# Substitutions in a minibinder against a DUF4403 family protein

The target was a DUF4403 family protein from Actinomycetes.

Target sequence: MQTPPPEVSYAAWGRAFFREAVSVERVLAAVNVLSGQPVDLGPLGVGPGRVARVTAQGAIGEAWGHRVGDDPVAFAVRLPVAVTFTLDLGVDKQVFAADLEVPLLITGRARADLTITLDIEPPRPHQIVVDLRAQGLRASLTKHAARVQGELQRFVARYVAREVEKDYVLRVRTIDVSAAIDRALVTLAPQRPV

Starting binder sequence: QKEFSSNSLFDLLFLDDDDDDEHESRRERRRRKEEALSFWISILQLFLEIVKKKGGDNSDNAIKIIEQLIKELEEELEEEEEEQ

Folding the sequences together gives this model.
Amino acid sequence: MQTPPPEVSYAAWGRAFFREAVSVERVLAAVNVLSGQPVDLGPLGVGPGRVARVTAQGAIGEAWGHRVGDDPVAFAVRLPVAVTFTLDLGVDKQVFAADLEVPLLITGRARADLTITLDIEPPRPHQIVVDLRAQGLRASLTKHAARVQGELQRFVARYVAREVEKDYVLRVRTIDVSAAIDRALVTLAPQRPV
Amino acid sequence: QKEFSSNSLFDLLFLDDDDDDEHESRRERRRRKEEALSFWISILQLFLEIVKKKGGDNSDNAIKIIEQLIKELEEELEEEEEEQ
């Protein structure tokens, strides 16, 4: 007969359980409800007869990250955002792209009602990495590129901060451990006799 | 109907979105319009710089169009600032 694993205190068990329950895979899955959200800034119809259009189209990509703490359980996550800016002048079209890397600090919190919540610290603008790309130009070296970078950092920081508070994100930021236990016990119930 | 714009980046920048936050003041809405105008002016200035450095066919015409767009947005921004 194999000996059982050693007993631990409820506190030690709870810490081990929490750490296993709040894995990097589960955190990334939660953040990735943001992935694929389209961003369409619509046309800015200006000029004679509204023949010139400025648009920005973007999408949130798949997040990546890793654990950075155990007490509290915390993760450094990067959320990629790609935006394409298009100026359509009819016979001529100009394009530049911005690739942004939005840092999120995510902390697992144990709540008294046996829920686990994911606390997401919104990024500050200067923490967002921006790579501006334009054909035939090193955009990072121009003065207007620096202004656009700063504007995008502020804009995207506010966008992400608002987006993570929406209901579809709040639903995945909460894990109801009591409900999960109930479901597991139903699965383990003996098959009813005929 | 507003295409997915409830989740768009422009929900933070445009001024015609006054249906969710019933307590947003005229000052806050106006500030967001000013921020949106400033943002698009910056985007157009970068496009102008790209076209000027790239050159090529029709660059003179593109420069004129972009400069006119910037002027129109700057005038709209000035009008917003004067309504104080």

All structures and binding effects described here were computed, not measured.

Trial 1. Carrying p.Ser6His + p.Phe47Met, the binder was predicted to bind worse than the starting design, which remained the running best. In the binder's second helix, Phe47 had lain against target Phe85, Thr86, Leu87, Gln94, Val95 and Phe96. Met47 kept only the Phe85 to Leu87 stretch, the pose shifted, and binder Ile50 lost target Phe96. His6, in the first helix, merely grazed target Arg162. A flexible methionine probably covered this strand surface less well than an aromatic ring.

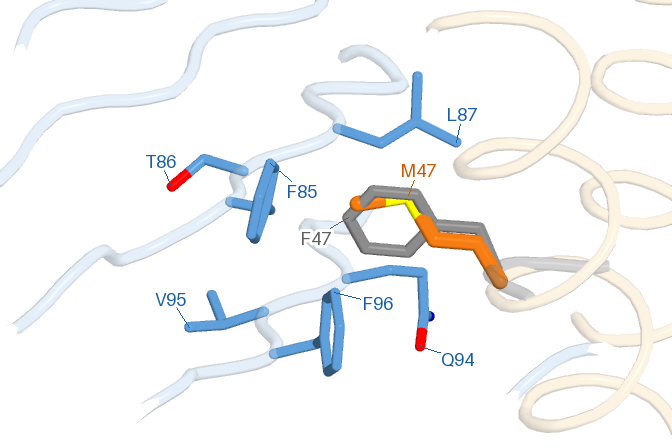
Binder p.Phe47Met near target Phe85, Leu87, Gln94 and Phe96, with the old side chain gray, the new one orange and target residues blue. Only one of the repeated predictions is pictured each time, with dashes for its possible hydrogen bonds; a bond that most other predictions lack is treated as absent in the text.

Trial 2. For the p.Ser38Arg + p.Phe47Tyr variant, the predicted strength of binding grew, and it became the running best. In a shifted pose, binder Tyr47 retained target Leu87, Gln94 and Phe96, reached the loop residue Leu89, and hydrogen-bonded to Asp92. Arg38, also in the second helix, gave up the serine's hydrogen bond to target Arg147 and only brushed Glu151. The tyrosine, combining a ring with a polar tip, seemed the likelier contributor, although the substitutions were not separated.

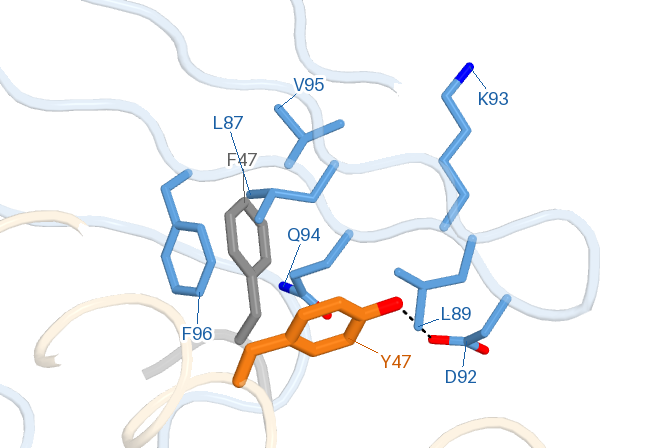
Binder p.Phe47Tyr with target Leu87, Leu89, Asp92, Gln94 and Phe96.

Trial 3. The pair p.Phe14Gln + p.Arg38Lys was judged neutral for predicted binding and was not kept. Binder loop residue Phe14 had made only marginal contact with target Leu41, and Gln14 found no lasting partner. Lys38 preserved the positive charge and the faint contact with target Glu151. The pose moved, but little interface chemistry was exchanged.

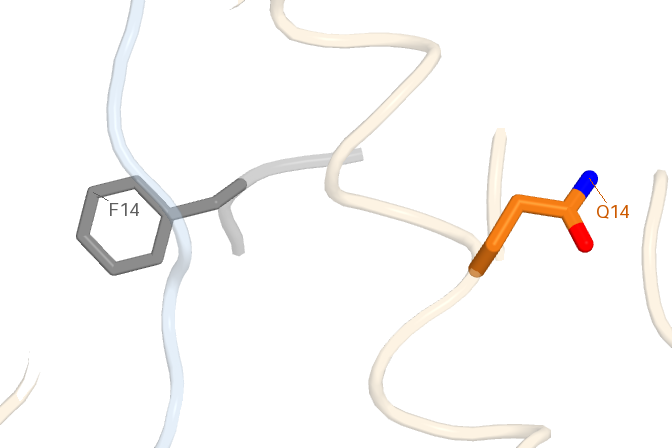
Binder p.Phe14Gln, with the old binder laid onto the new pose and no target residue close enough to draw.

Trial 4. The combination p.Asp21Phe + p.Arg32Met was expected to improve binding, and both substitutions were carried forward in the new running best. In the binder's second helix, Arg32 had rested against target Arg162, whereas Met32 spread across Phe155, Arg158, Tyr159 and Arg162 of the target helix. As the pose adjusted, binder Ala36 met target Phe155 and binder Trp40 met target Ala56. Loop position 21 had no stable contact before or after. Methionine plausibly suited the aromatic rings and arginine stems while removing a positive charge from a positive region.

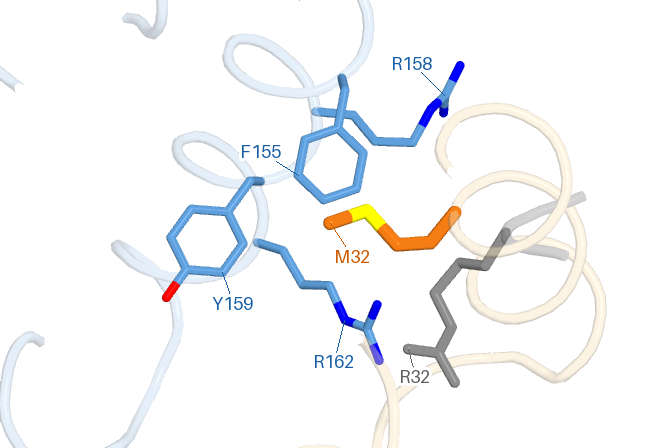
Binder p.Arg32Met with target Phe155, Arg158, Tyr159 and Arg162.

Trial 5. On evaluation of p.Asp17Leu + p.Glu49Gly, the binder was predicted to bind more weakly than the running best, and the pair was dropped. Binder Glu49 had leaned on target Leu141 and His144, but Gly49 scarcely reached Leu141. Loop position 17 stayed out of steady contact. The shifted pose brought binder Leu9 and Phe10 onto the target but separated binder Met32 from target Phe155. Glycine may have both removed useful surface and loosened the second helix.

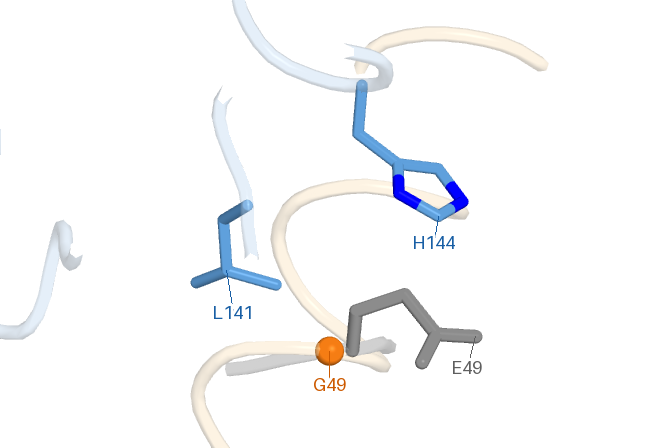
Binder p.Glu49Gly with target Leu141 and His144.

Trial 6. When p.Asp20Ile + p.Ile50Tyr was modelled, it appeared to be a large downgrade and was discarded. Binder Ile50 had sat against target Phe96 and Gly136, whereas Tyr50 met Ala134 instead. The pose changed, and farther along the same helix binder Met32 lost target Phe155 and Arg158. Loop position 20 had no regular partner in either form. The tyrosine was probably too bulky for the space beside the target loop.

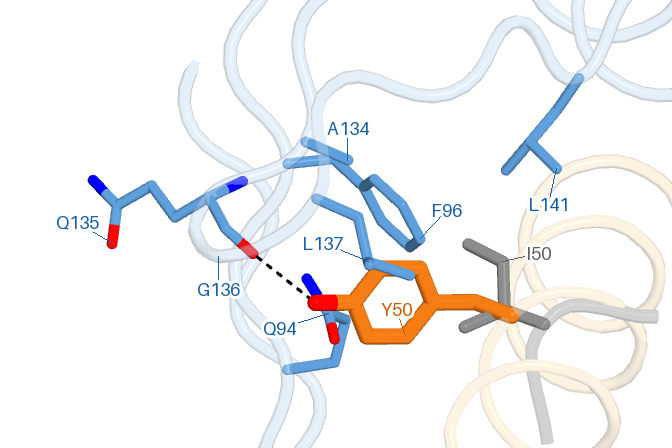
Binder p.Ile50Tyr with target Phe96, Ala134 and Gly136.

Trial 7. With p.Phe4Val + p.Glu35Asn, the binder was predicted to bind much like the running best, which was retained. Binder Glu35, in the second helix, had formed salt bridges with target Arg154 and Arg158. Asn35 lost these and touched target Phe155, while loop position 4 remained without a stable contact. The salt bridges thus appeared dispensable, perhaps because exposed ion pairs compete with water or because the new contact compensated.

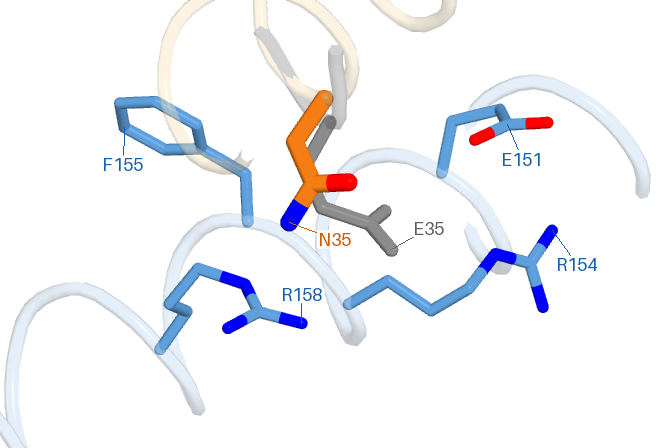
Binder p.Glu35Asn with target Arg154, Phe155 and Arg158.

Trial 8. For the p.Leu13Ala + p.Gln45Glu variant, the computed strength of binding persisted, and the running best stood. Leu13, in the binder's first helix, had touched target Phe155 in the starting design but no longer had a steady partner, and neither did Ala13. Binder Gln45 had skimmed target His144 and Arg147, and Glu45 formed a salt bridge with Arg147 in a shifted pose. That charge pair brought no evident benefit.

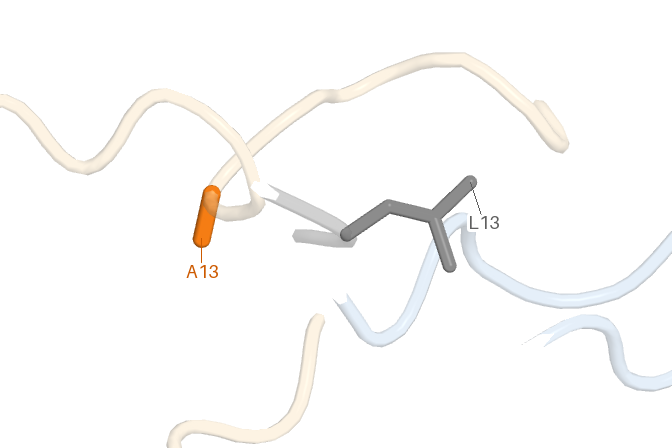
Binder p.Leu13Ala, with the old binder laid onto the new pose and no target residue near enough to show.

Trial 9. The pair p.Phe4Asp + p.Phe21Leu was rated neutral for predicted binding and was not adopted. Both positions lay in binder loops, without persistent target contact before or after. Binder Met32 lost target Arg162 at no apparent cost. The tolerance of leucine suggested that the Phe21 ring was not essential to the gain in trial 4.

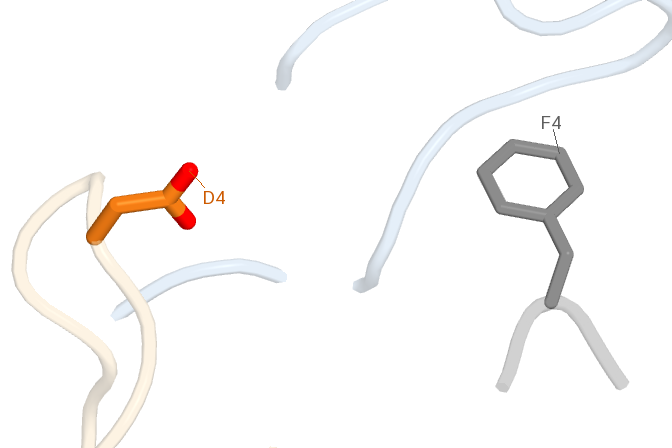
Binder p.Phe4Asp, with the old binder overlaid on the new pose and no target residue within drawing range.

Trial 10. The combination p.Glu24Trp + p.Leu46Phe was expected to weaken binding and was set aside. Binder Leu46, in the second helix, had nestled among target Phe96, Leu137, Leu141, His144, Ala145 and Val148. Phe46 exchanged the loop residues Leu137 and Leu141 for Leu132 and Ala134, and in the altered pose binder Met32 lost target Phe155 and Arg162. Loop residue Trp24, like the glutamate, only grazed target Arg162. The rigid ring at position 46 may have displaced the helix from a pocket better matched to leucine.

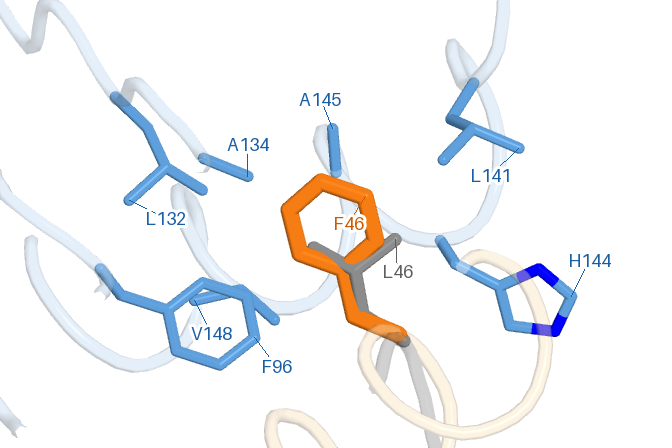
Binder p.Leu46Phe with target Phe96, Leu132, Ala134, Leu141, His144 and Val148.

Trial 11. On evaluation of p.Phe21Ile + p.Tyr47Phe, the binder was predicted to bind far more weakly than the running best, which stayed in place. Without the hydroxyl, binder Phe47 lost the hydrogen bond to target Asp92, left Leu89 and returned to its original strand contacts. The pose shifted, and binder Met32 lost target Phe155 and Arg158. Ile21 had no steady contact, and leucine had been tolerated there, so the loss pointed to position 47. The hydroxyl probably helped to hold the helix in register.

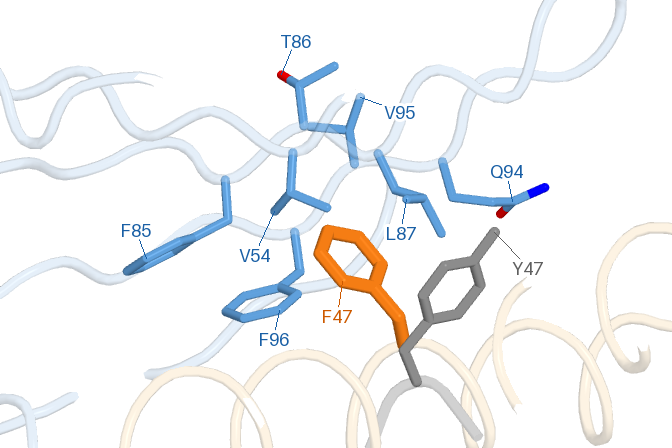
Binder p.Tyr47Phe with target Phe85, Leu87, Gln94 and Phe96.

Trial 12. When p.Leu13Phe + p.Arg29Thr was modelled, it appeared to make little difference and was not kept. Binder position 13 again had no lasting target contact. In the second helix, Thr29 gained a hydrogen bond to target Arg162 that Arg29 had lacked, and binder Trp40 picked up target Leu44 and Thr55. These added contacts did not explain the unchanged outcome.

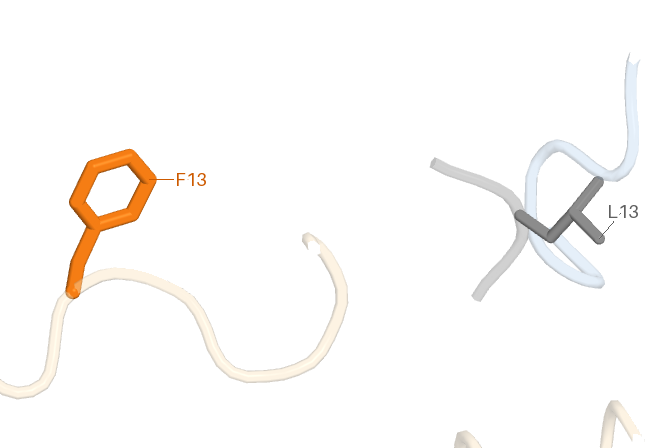
Binder p.Leu13Phe, with the old binder laid onto the new pose and no target residue close enough to appear.

Trial 13. Carrying p.Phe39Arg + p.Ile50Tyr, the binder was predicted to bind far worse than the running best and was rejected. Binder Phe39 had lain between target strand residue Phe85 and helix residues Glu151 and Leu152, while binder Ile50 had met target Phe96 and Gly136. The variant could not be placed reliably, so its contacts were unknown. Arginine would have brought charge into a largely nonpolar site, but Tyr50 had already accompanied a large loss, leaving the share of Arg39 unresolved.

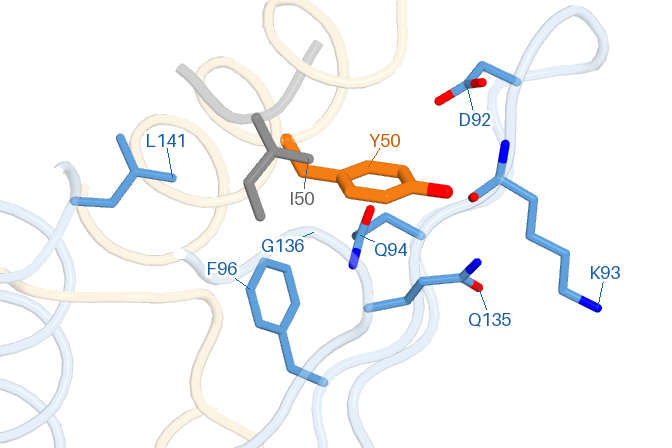
Binder p.Ile50Tyr near target Gln94, Phe96 and Gly136, with the variant laid onto the earlier design's pose.

Trial 14. For the p.Arg38Phe + p.Asn58Asp variant, the predicted strength of binding shrank, and neither substitution was retained. Binder Arg38 had lain against target Glu151, though near the like-charged Arg154, and binder loop residue Asn58 had contacted target Val91. Phe38 and Asp58 kept only glancing contacts with Glu151 and Val91, respectively. Binder Met32 and Ala36 also lost target Phe155. Either removing a positive charge beside target Glu151 or adding a negative one near the loop bearing Asp92 could have contributed.

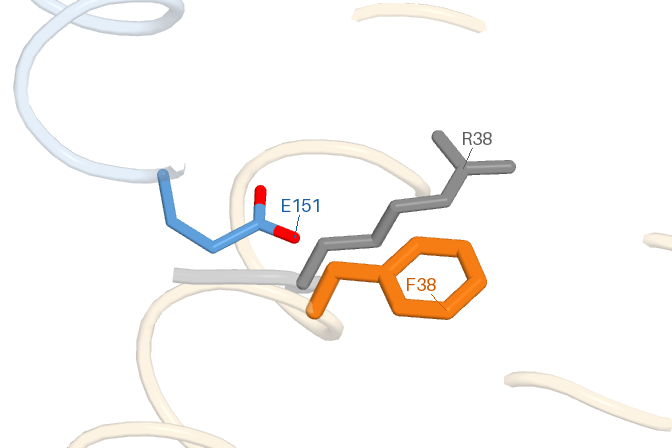
Binder p.Arg38Phe with target Glu151.

Trial 15. The pair p.Arg31His + p.Arg38Lys was judged neutral for predicted binding, leaving the running best unchanged. In the binder's second helix, His31 lay against target Arg158 as the arginine had, and Lys38 touched target Glu151 more lightly than Arg38. Binder Met32 again lost target Arg162 without evident harm. Together with trial 3, this suggested that either long basic side chain served at position 38.

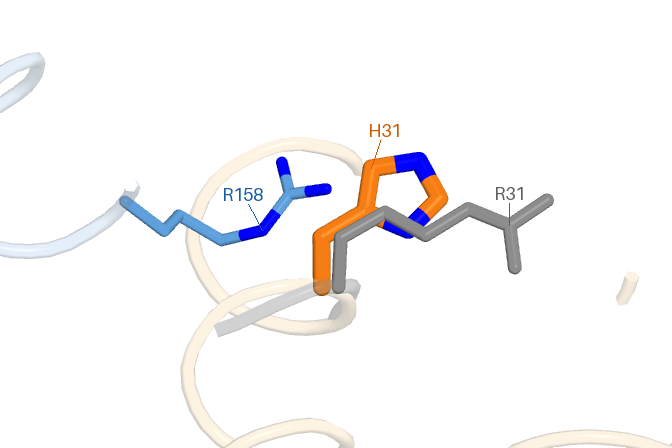
Binder p.Arg31His with target Arg158.

Trial 16. The combination p.Glu49Pro + p.Ala62Glu was expected to weaken binding greatly and was discarded. Binder Pro49 kept target Leu141 but lost His144. In the binder's third helix, Ala62 had sat just at the edge of target Leu89, Val91 and Asp92, whereas Glu62 pressed against Leu89 and brought its negative charge close to Asp92. The hydrogen bond from binder Tyr47 to target Asp92 disappeared, as did the contact of binder Ile43 with target Phe85. Helix distortion by proline and charge repulsion were both plausible causes.

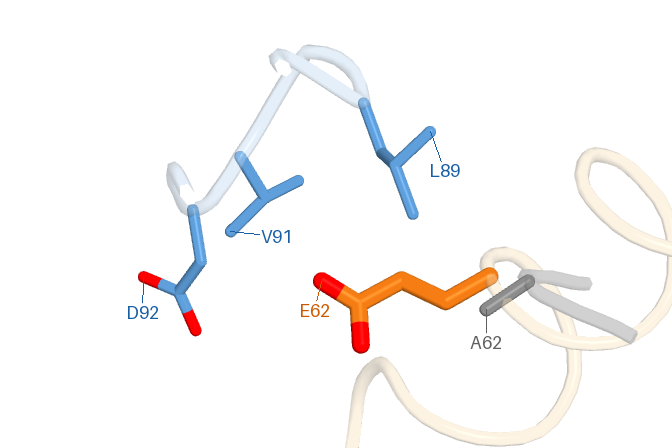
Binder p.Ala62Glu with target Leu89, Val91 and Asp92.

Trial 17. On evaluation of p.Phe14Ser + p.Glu24Asp, the binder was predicted to bind about as strongly as the running best, and the pair was not adopted. Binder loop position 14 had no stable target contact in either form. Shortening loop residue Glu24 to aspartate removed a faint contact with target Arg162, which binder Met32 also lost. These peripheral contacts appeared to matter little.

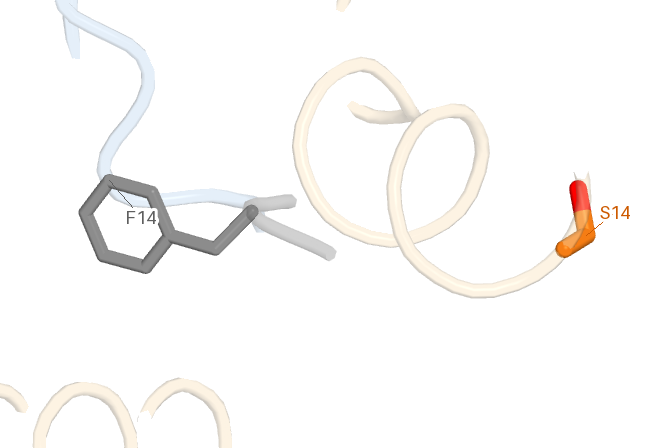
Binder p.Phe14Ser, with the old binder overlaid on the new pose and no target residue near enough to draw.

The best design overall came from trial 4 and carried p.Asp21Phe + p.Arg32Met + p.Ser38Arg + p.Phe47Tyr. It was predicted to bind far better than the starting design, and its interface was modelled with confidence.

Final binder sequence: QKEFSSNSLFDLLFLDDDDDFEHESRRERRRMKEEALRFWISILQLYLEIVKKKGGDNSDNAIKIIEQLIKELEEELEEEEEEQ

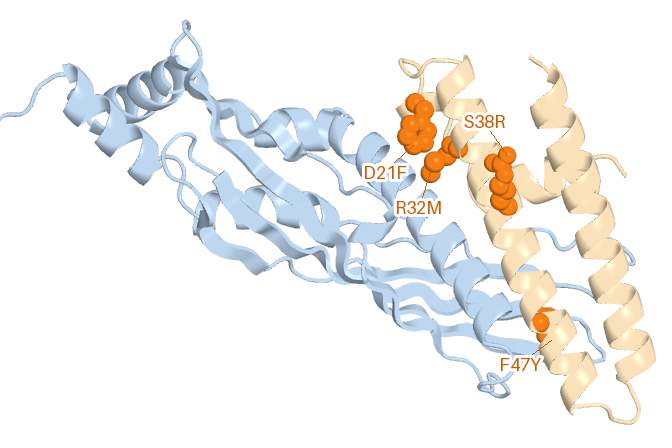
The final complex, with the target pale blue, the binder pale orange and the side chains that differ from the start shown as orange spheres.

Overall, the predictions favored a binder whose second helix laid a mostly nonpolar face between the target's strands and helix. At one end, they favored binder Met32 against target Phe155, Arg158 and Tyr159, and several weaker variants lost its contact with Phe155. Toward the other, they favored binder Tyr47, with its ring on target Leu87 and Phe96 and its hydroxyl bonded to Asp92. Medium-sized aliphatic side chains appeared to suit binder positions 46 and 50 beside target Phe96. Binder Phe39, Trp40 and Ile43 completed the core around target Phe85, although the last two were never varied. Because substitutions were always paired, these assignments remained inferences.

At the margins, arginine or lysine served at binder position 38, while removing or adding salt bridges at positions 35 and 45 had little predicted effect. Binder positions 4, 13 and 14 accepted varied side chains. The predictions disfavored variants with aromatic rings at binder positions 38, 46 or 50, loss of the Tyr47 hydroxyl, glycine or proline at position 49, arginine in place of Phe39, or acidic residues at positions 58 and 62 near the target loop bearing Asp92.